Designing a nanobody against a NIPSNAP domain-containing protein

The target is a NIPSNAP domain-containing protein from an Acidimicrobiia bacterium, possibly just one domain of it. The binding site spans helices, strands and loops, and mixes aromatic side chains with polar and acidic ones.

Target sequence: MQYIMRYALKDGVASDFRDWVQKNGQEMGDHAADGWSYLGTYFTVMGFGTFEVETRWEVENYSTFEAGFGDDTFQRLFGEWNDFINPNLPGETYLMKSAGDVAIME

Starting nanobody: QVQLVESGGGLVQAGGSLRLSCAASGSISSIFEMGWYRQAPGKERELVAAIKIGDGNTYYADSVKGRFTISRDNAKNTVYLQMNSLKPEDTAVYYCAAKLFFSVVDYWGQGTQVTVSS

Modelled complex:
């Protein structure tokens, strides 16, 4: 399953955020909860709407991931990532299953 | 879900002190930061102070630095704002907020009124 976060950045931080993601995104992902894999962070090149950034995660199952939140590196990097987000423009999250992974009863 | 309950607001004379409390309940292990925001009439809500749950690092707005202290009681999942040397400019509704891992939406308390008379 994919967990998808869509959000807006603070004004004037897009370059700094891109550089931060290039440097730290994979490391943050490597320290995330078991069963969660960082797939990447994507900027809107062409589109309509408020959100300019999307972050995607692969999630193996719906087990609790709270034990993974104790990792010092993940806490620090997730906090740094969060500091780029515009707090006045609430983001959106989605949990999605691939159409090929859905069992359809006939 | 996280519930946040503020207390400790009230009326105080300039130069006085107040201590605000914010108790968190629910999915509290998902919280990575707690903080205090304030909103005066006709103004935007502004961050006053914050504390990172993992390492205890703190942040203060320039307008309150040296006068306000944020602290945390891990055993009670409670964050405090000690407000000293209060000024009429500090008059606002103070909100407790929590930021959660893997969330782009913050959780907010209902707010507590702080009024500083001249």
């Amino acid at each position: 399953m994919q967990y998808i976060m869509r959000y807006a950045l603070k004004d004037g931080v897009a370059s700094d955020f891109r550089d931060w993601v290039q440097k730290n995104g994979q490391e943050m992902g490597d320290h995330a909860a078991d069963g969660w894999s960082y797939l990447g962070t994507y900027f809107t090149v062409m589109g309509f709407g408020t959100f300019e950034v999307e972050t995607r995660w692969e999630v193996e199952n719906y087990s609790t991931f709270e034990a993974g939140f104790g990792d010092d590196t993940f806490q620090r990097l997730f906090g740094e990532w969060n500091d780029f987000i515009n707090p006045n423009l609430p983001g959106e999250t989605y949990l999605m299953k691939s159409a090929g992974d859905v069992a359809i009863m006939e | 879900q996280v519930q946040l309950v503020e207390s400790g607001g009230g009326l105080v004379q300039a130069g006085g002190s107040l201590r605000l409390s914010c108790a968190a309940s629910g999915s509290i292990s998902s919280i990575f930061e707690m903080g205090w925001y304030r909103q005066a009439p006709g103004k935007e809500r502004e961050l006053v102070a914050a504390i990172k749950i993992g390492d205890g690092n703190t942040y203060y707005a320039d307008s309150v630095k040296g006068r306000f202290t944020i602290s945390r009681d891990n055993a009670k999942n409670t964050v405090y704002l000690q407000m000293n040397s209060l000024k009429p400019e500090d008059t606002a509704v103070y909100y407790c907020a929590a930021k959660l891992f893997f969330s782009v939406v913050d959780y907010w308390g209902q707010g507590t009124q702080v009024t500083v008379s001249s």

Numbering runs sequentially along each chain, without an antibody scheme. All structures and outcomes here are computed predictions, and none is measured. Each round changes the running best, initially the starting nanobody, and is compared with it.

1. The changes are K52L in CDR2 and V104K in CDR3. K52 forms a salt bridge with target D83, and V104 packs against target M5, Y7, W81, G91 and E92. Predicted binding is weaker, and no reliable pose emerges. Losing an ion pair and putting charge into a largely nonpolar pocket could each be responsible.

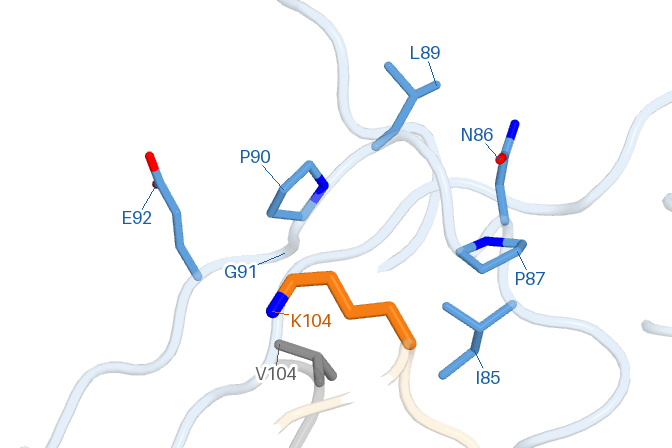
V104K on the earlier pose near target I85, G91 and E92, with the old side chain gray, the new one orange and target residues blue. Each close-up shows one of several predicted models, with close polar atoms joined by dashes; only those that persist from model to model count as bonds in the text.

2. Next come F32L in CDR1 and K99E in CDR3. F32 rests on target F78 and N82, and K99 hydrogen-bonds to the same N82. The modelled interface deteriorates, leaving the placement uncertain. Leucine offers less surface than the ring, while glutamate brings negative charge toward a helix that already carries target D83.

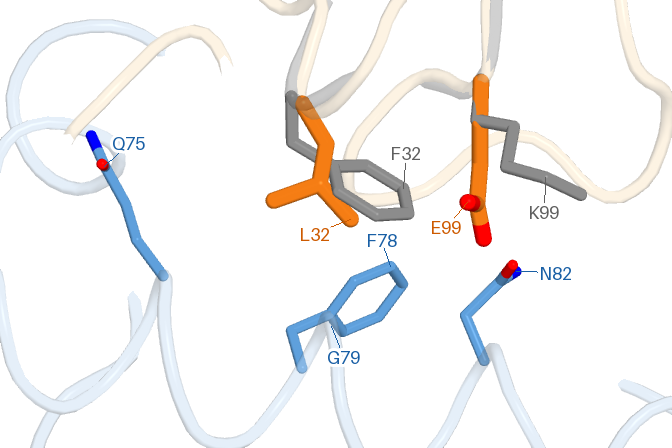
F32L and K99E on the earlier pose, with target F78, G79 and N82.

3. S29R in CDR1 accompanies F102M in CDR3. S29 hydrogen-bonds to target E66. F102 packs against target W36, W57, F69 and F74, and its backbone bonds to target Y3. Predicted binding is stronger, and both changes carry forward. R29 only grazes E66, but M102 keeps the old contacts and adds target F65 and F78. Flexible methionine may fit this aromatic pocket more closely, though the two effects are not separated.

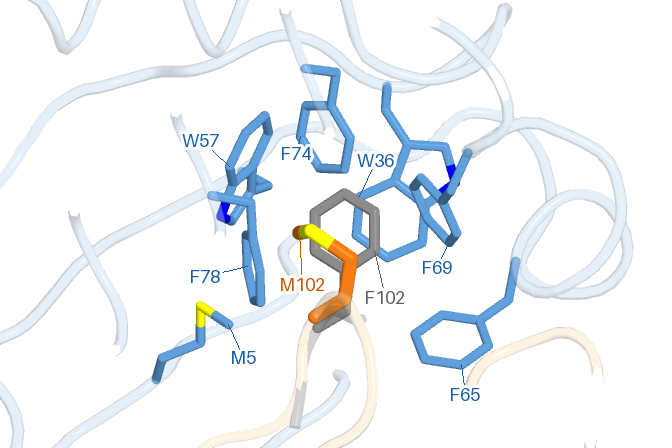
F102M among target W36, W57, F65, F69, F74 and F78.

4. F32I and E33I alter neighbors in CDR1. F32 lies against target F78 and N82, whereas E33 has no lasting target contact. The modelled interface deteriorates sharply, with no dependable pose. Branched isoleucine may be a poor substitute for a flat ring, and E33 could matter indirectly by supporting the nanobody's loops.

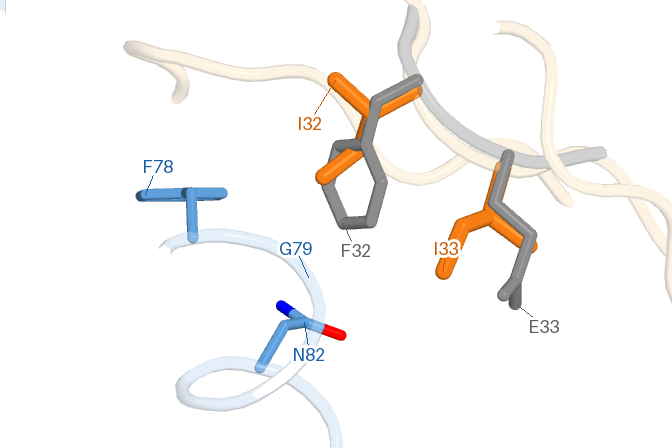
F32I and E33I on the earlier pose, beside target F78, G79 and N82.

5. This round pairs K99D with M102Y. K99 bonds to target N82, and M102 occupies the pocket lined by target W36 and W57. Predicted binding is much weaker, and the nanobody cannot be placed with confidence. Charge reversal at 99 is again a suspect, as is a bulky, hydroxyl-bearing ring in a nonpolar pocket.

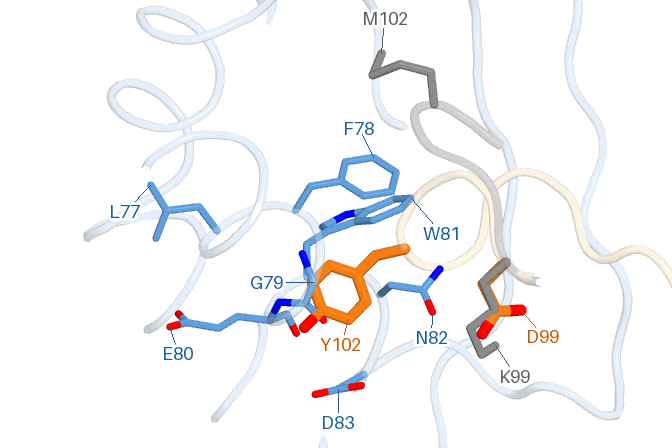
M102Y and K99D on the earlier pose, near target F78, W81, N82 and D83.

6. S30K in CDR1 joins M102I. S30 only brushes target F65 and E66, while M102 sits in the aromatic pocket. The result is weaker predicted binding, without a trustworthy pose. Isoleucine preserves hydrophobicity but branches near the backbone, so shape may matter here. The lysine's share is unknown.

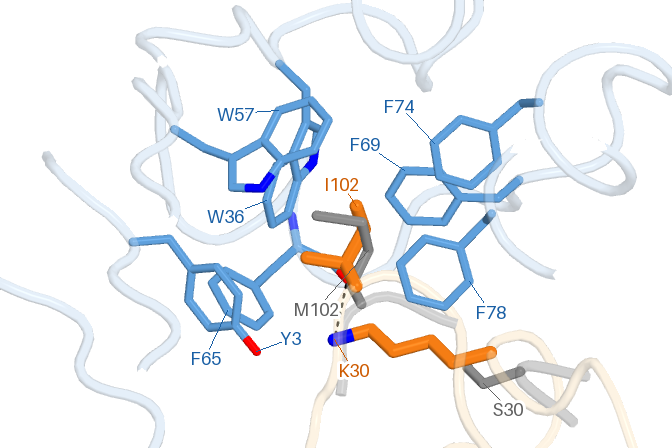
M102I and S30K, with target Y3, W36, W57, F65 and F69.

7. The changes are S30H and, in CDR3, D106I. S30 lightly touches target F65 and E66, and D106 just reaches target P87. The modelled interface improves, giving a new running best with both changes. H30 hydrogen-bonds to the F65 backbone and packs on target F69, while I106 packs on P87. Binder R29 gains a bond to the E66 backbone, although M102 loses F65. Two marginal positions now make real contacts, which probably explains the gain.

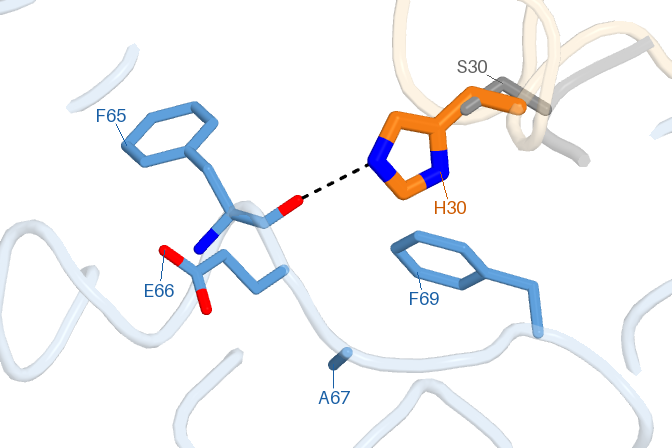
S30H beside target F65, E66, A67 and F69.

8. R29S restores the original serine alongside H30F. R29 and H30 bond to the backbones of target E66 and F65, respectively, and H30 also meets target F69. Predicted binding weakens. F30 still packs on F69, but its ring cannot supply the hydrogen bond, and S29 makes no steady contact. Losing both polar links is the likely cost.

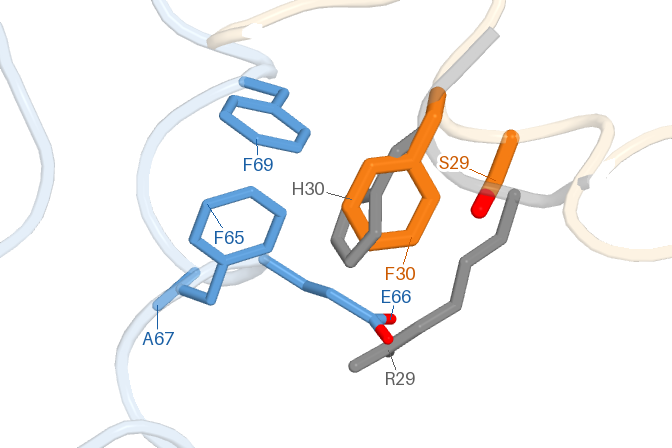
H30F and R29S near target F65, E66, A67 and F69.

9. H30S and M102F both restore starting residues. H30 engages target F65 and F69, and M102 now touches target M5, W36, W57, F69, F74 and F78. The modelled interface deteriorates. S30 keeps F69 but lacks the bond to F65, and F102 trades M5 and F78 for target A32 and F65. Binder R29 swaps its backbone bond with target E66 for a salt bridge, which apparently does not compensate.

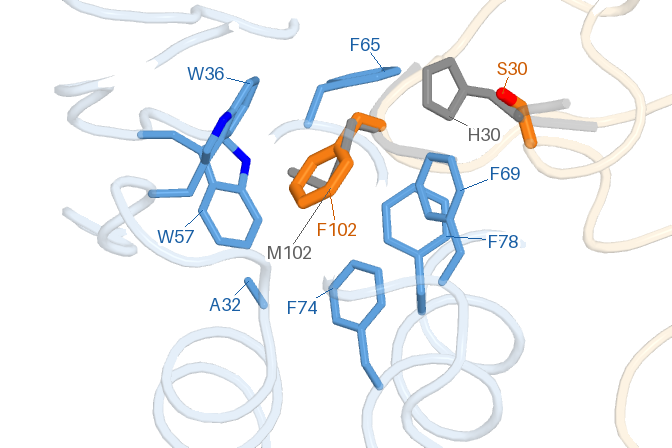
M102F and H30S, with target A32, W36, W57, F65 and F69.

10. K99F is combined with M102F. K99 both bonds to and packs on target N82, while M102 fills the aromatic pocket. Predicted binding becomes far weaker, and no convincing pose remains. Phenylalanine at 102 allows a pose in round 9, so suspicion falls more on F99, which cannot hydrogen-bond to the asparagine.

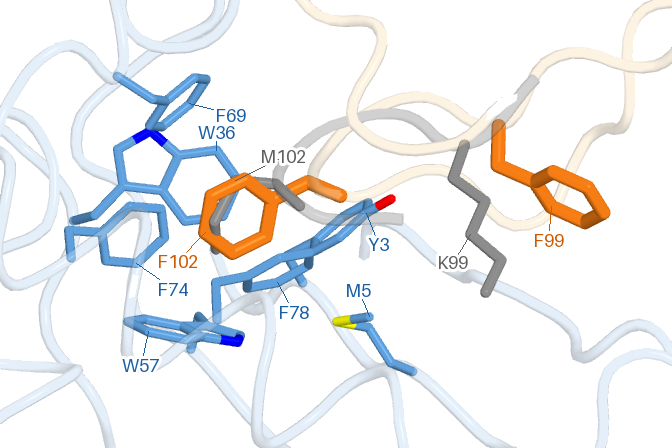
M102F and K99F, with target Y3, M5, W36, W57 and F78.

11. F101V and M102L change adjacent CDR3 residues. F101 covers target F69, F74, Q75 and F78, next to the pocket holding M102. The modelled interface deteriorates greatly. V101 retains only F69 and F74, and L102 loses target M5 and F78, although binder F32 picks up target G79. The shorter side chains probably leave this hydrophobic surface underfilled.

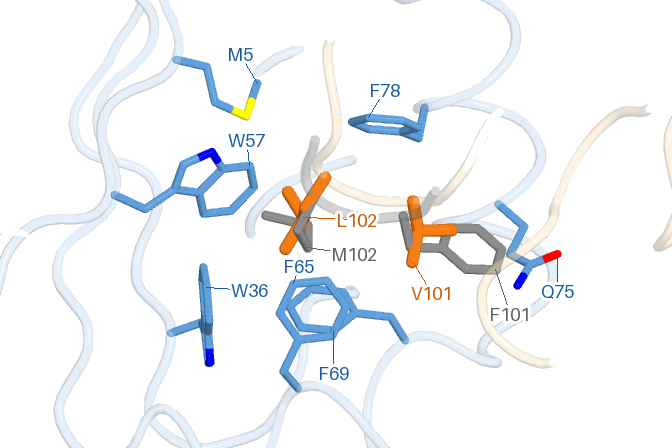
M102L and F101V among target M5, W36, W57, F69, Q75 and F78.

12. This round makes H30A and V104I. H30 contacts target F65 and F69. V104 packs on target M5, Y7, W81, I85, G91 and E92, with a backbone-to-backbone hydrogen bond to G91. Predicted binding is much weaker. A30 has no stable contact, and binder R29 loses its bond to target E66. I104 gains target T93 but loses I85 and the G91 bond, suggesting that even one extra carbon may displace the backbone.

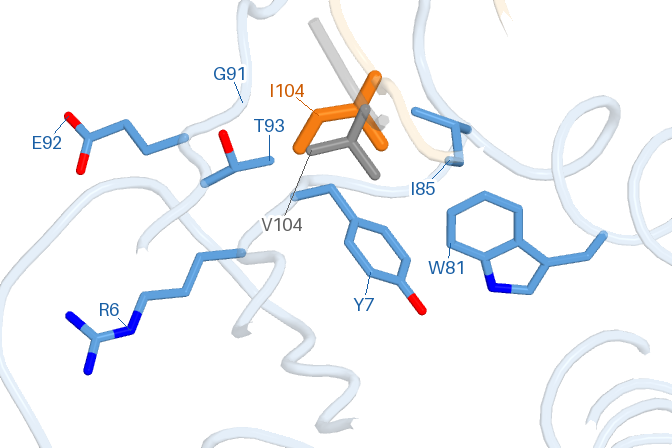
V104I near target Y7, W81, I85, G91, E92 and T93.

13. R29F and F32Y both lie in CDR1. R29 bonds to the backbone of target E66, and F32 packs on target F78 and N82. The modelled interface deteriorates. Y32 preserves that packing and adds a hydrogen bond to N82, while F29 has no consistent partner. The lost arginine contact may outweigh the new bond, but tyrosine is not tested alone.

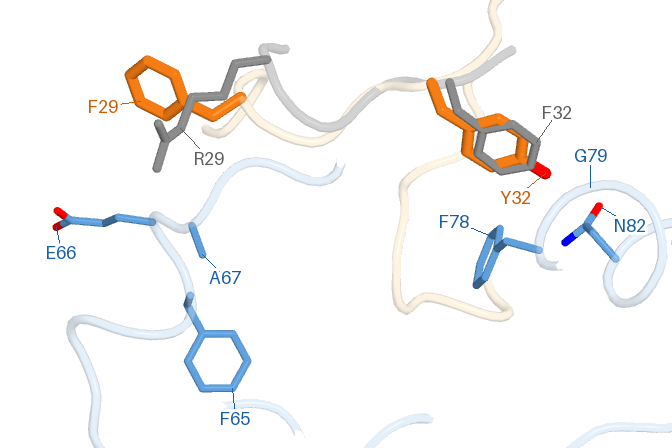
F32Y and R29F, with target F65, E66, F78 and N82.

14. S103N in CDR3 is paired with V104I. S103 skims target Y3, M5, F78, W81 and N82, and V104 fits beside target Y7 and G91. Predicted binding is far weaker, with no reliable placement. Both side chains grow where the loop lies close to the target, so crowding is plausible.

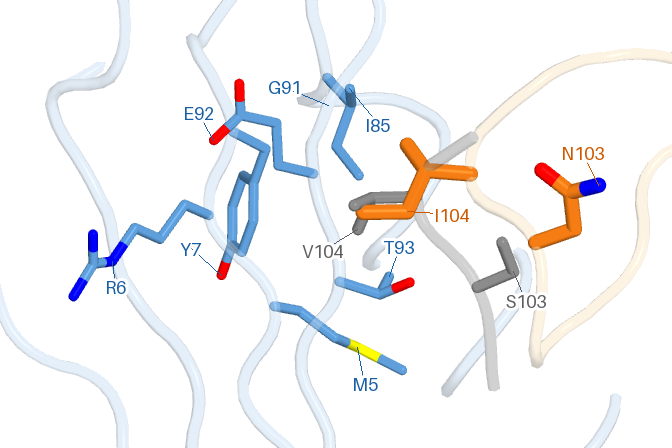
V104I and S103N near target M5, Y7, G91 and E92.

15. The changes are K52R and F101W. By now K52 only grazes target G79, while F101 covers target F69, F74, Q75 and F78. The modelled interface improves, and both changes enter the running best. R52 forms a salt bridge with target D83, packs on G79 and bonds to its backbone. W101 meets the same four partners with a broader ring. Framework residues Y37 and L47 gain target P87, and F32 gains G79. Meanwhile binder R29 loses its bond to target E66, M102 loses F78, and V104 loses target I85. Arginine's multiple hydrogen-bond donors and tryptophan's area could both help.

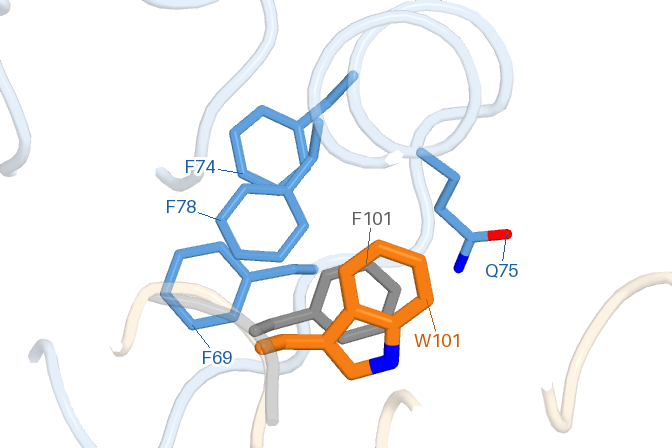
F101W against target F69, F74, Q75 and F78.

16. H30P comes with I106S. H30 now only skims target F65, E66 and A67, and I106 packs on target P90. Weaker predicted binding follows. P30 just touches A67, and S106 has no steady contact. Binder I28, R29 and M102 gain packing on target E66, F65 and F78, respectively. The lost nonpolar contact at 106, or proline's constraint on CDR1, may outweigh these gains.

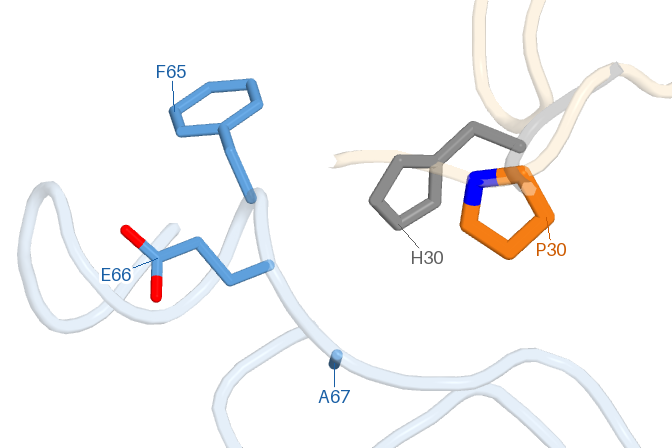
H30P beside target F65, E66 and A67.

17. F32V is paired with V105Y in CDR3. F32 lies on target F78, G79 and N82, and V105 on target E92 and T93. The modelled interface deteriorates severely, and the pose is uncertain. As in rounds 2 and 4, position 32 loses its ring, though tyrosine might also be too large against the target strand.

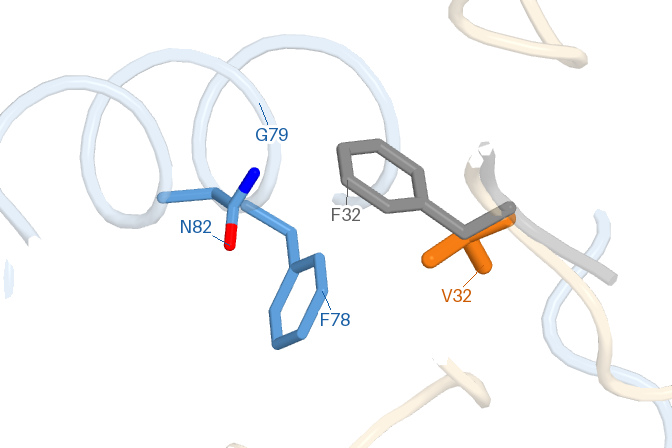
F32V with target F78, G79 and N82.

18. M102A and V104L alter CDR3. M102 packs on target M5, W36, W57, F69 and F74, and V104 sits by target Y7 and W81, bonding to the G91 backbone. Predicted binding is much weaker. A102 keeps only W36 and F69. L104 gains target T93 but loses G91 and E92, while binder Y37 and V105 lose packing on target P87 and E92, respectively. One pocket is probably underfilled and the other crowded.

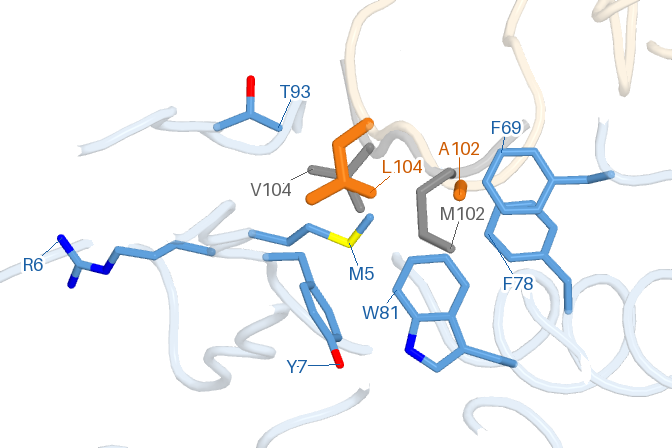
V104L and M102A, with target M5, Y7, F69, W81 and T93.

The best design overall comes from round 15 and carries S29R, S30H, K52R, F101W, F102M and D106I. Its modelled interface is confident, and its predicted binding is far stronger than that of the starting nanobody.

Final sequence: QVQLVESGGGLVQAGGSLRLSCAASGSIRHIFEMGWYRQAPGKERELVAAIRIGDGNTYYADSVKGRFTISRDNAKNTVYLQMNSLKPEDTAVYYCAAKLWMSVVIYWGQGTQVTVSS

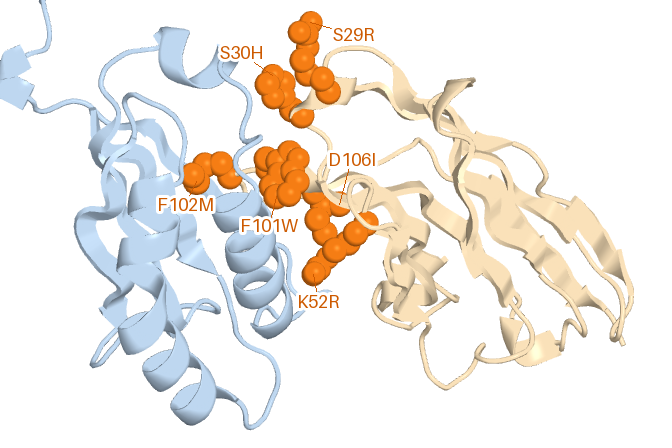
The final complex, with the target pale blue, the binder pale orange and side chains that differ from the start as orange spheres.

The predictions favor a closely fitted hydrophobic CDR3, although paired changes make each single preference an inference. Binder position 101 suits a broad aromatic over target F69, F74, Q75 and F78. Position 102 suits methionine against target W36 and W57, and 104 suits valine, with its backbone bonded to target G91. V105 and I106 extend the packing to target E92, T93 and P90.

Around this core, the predictions favor an aromatic at binder position 32 against target F78 and N82, arginine at 52 toward target D83, and retaining lysine at 99. Framework Y37 and L47 hold target P87. R29 and H30 are worth keeping, though their hydrogen bonds do not persist in the final model. The changes to avoid are smaller side chains at 32, 101 or 102, larger or charged ones at 104, and acidic or aromatic replacements at 99.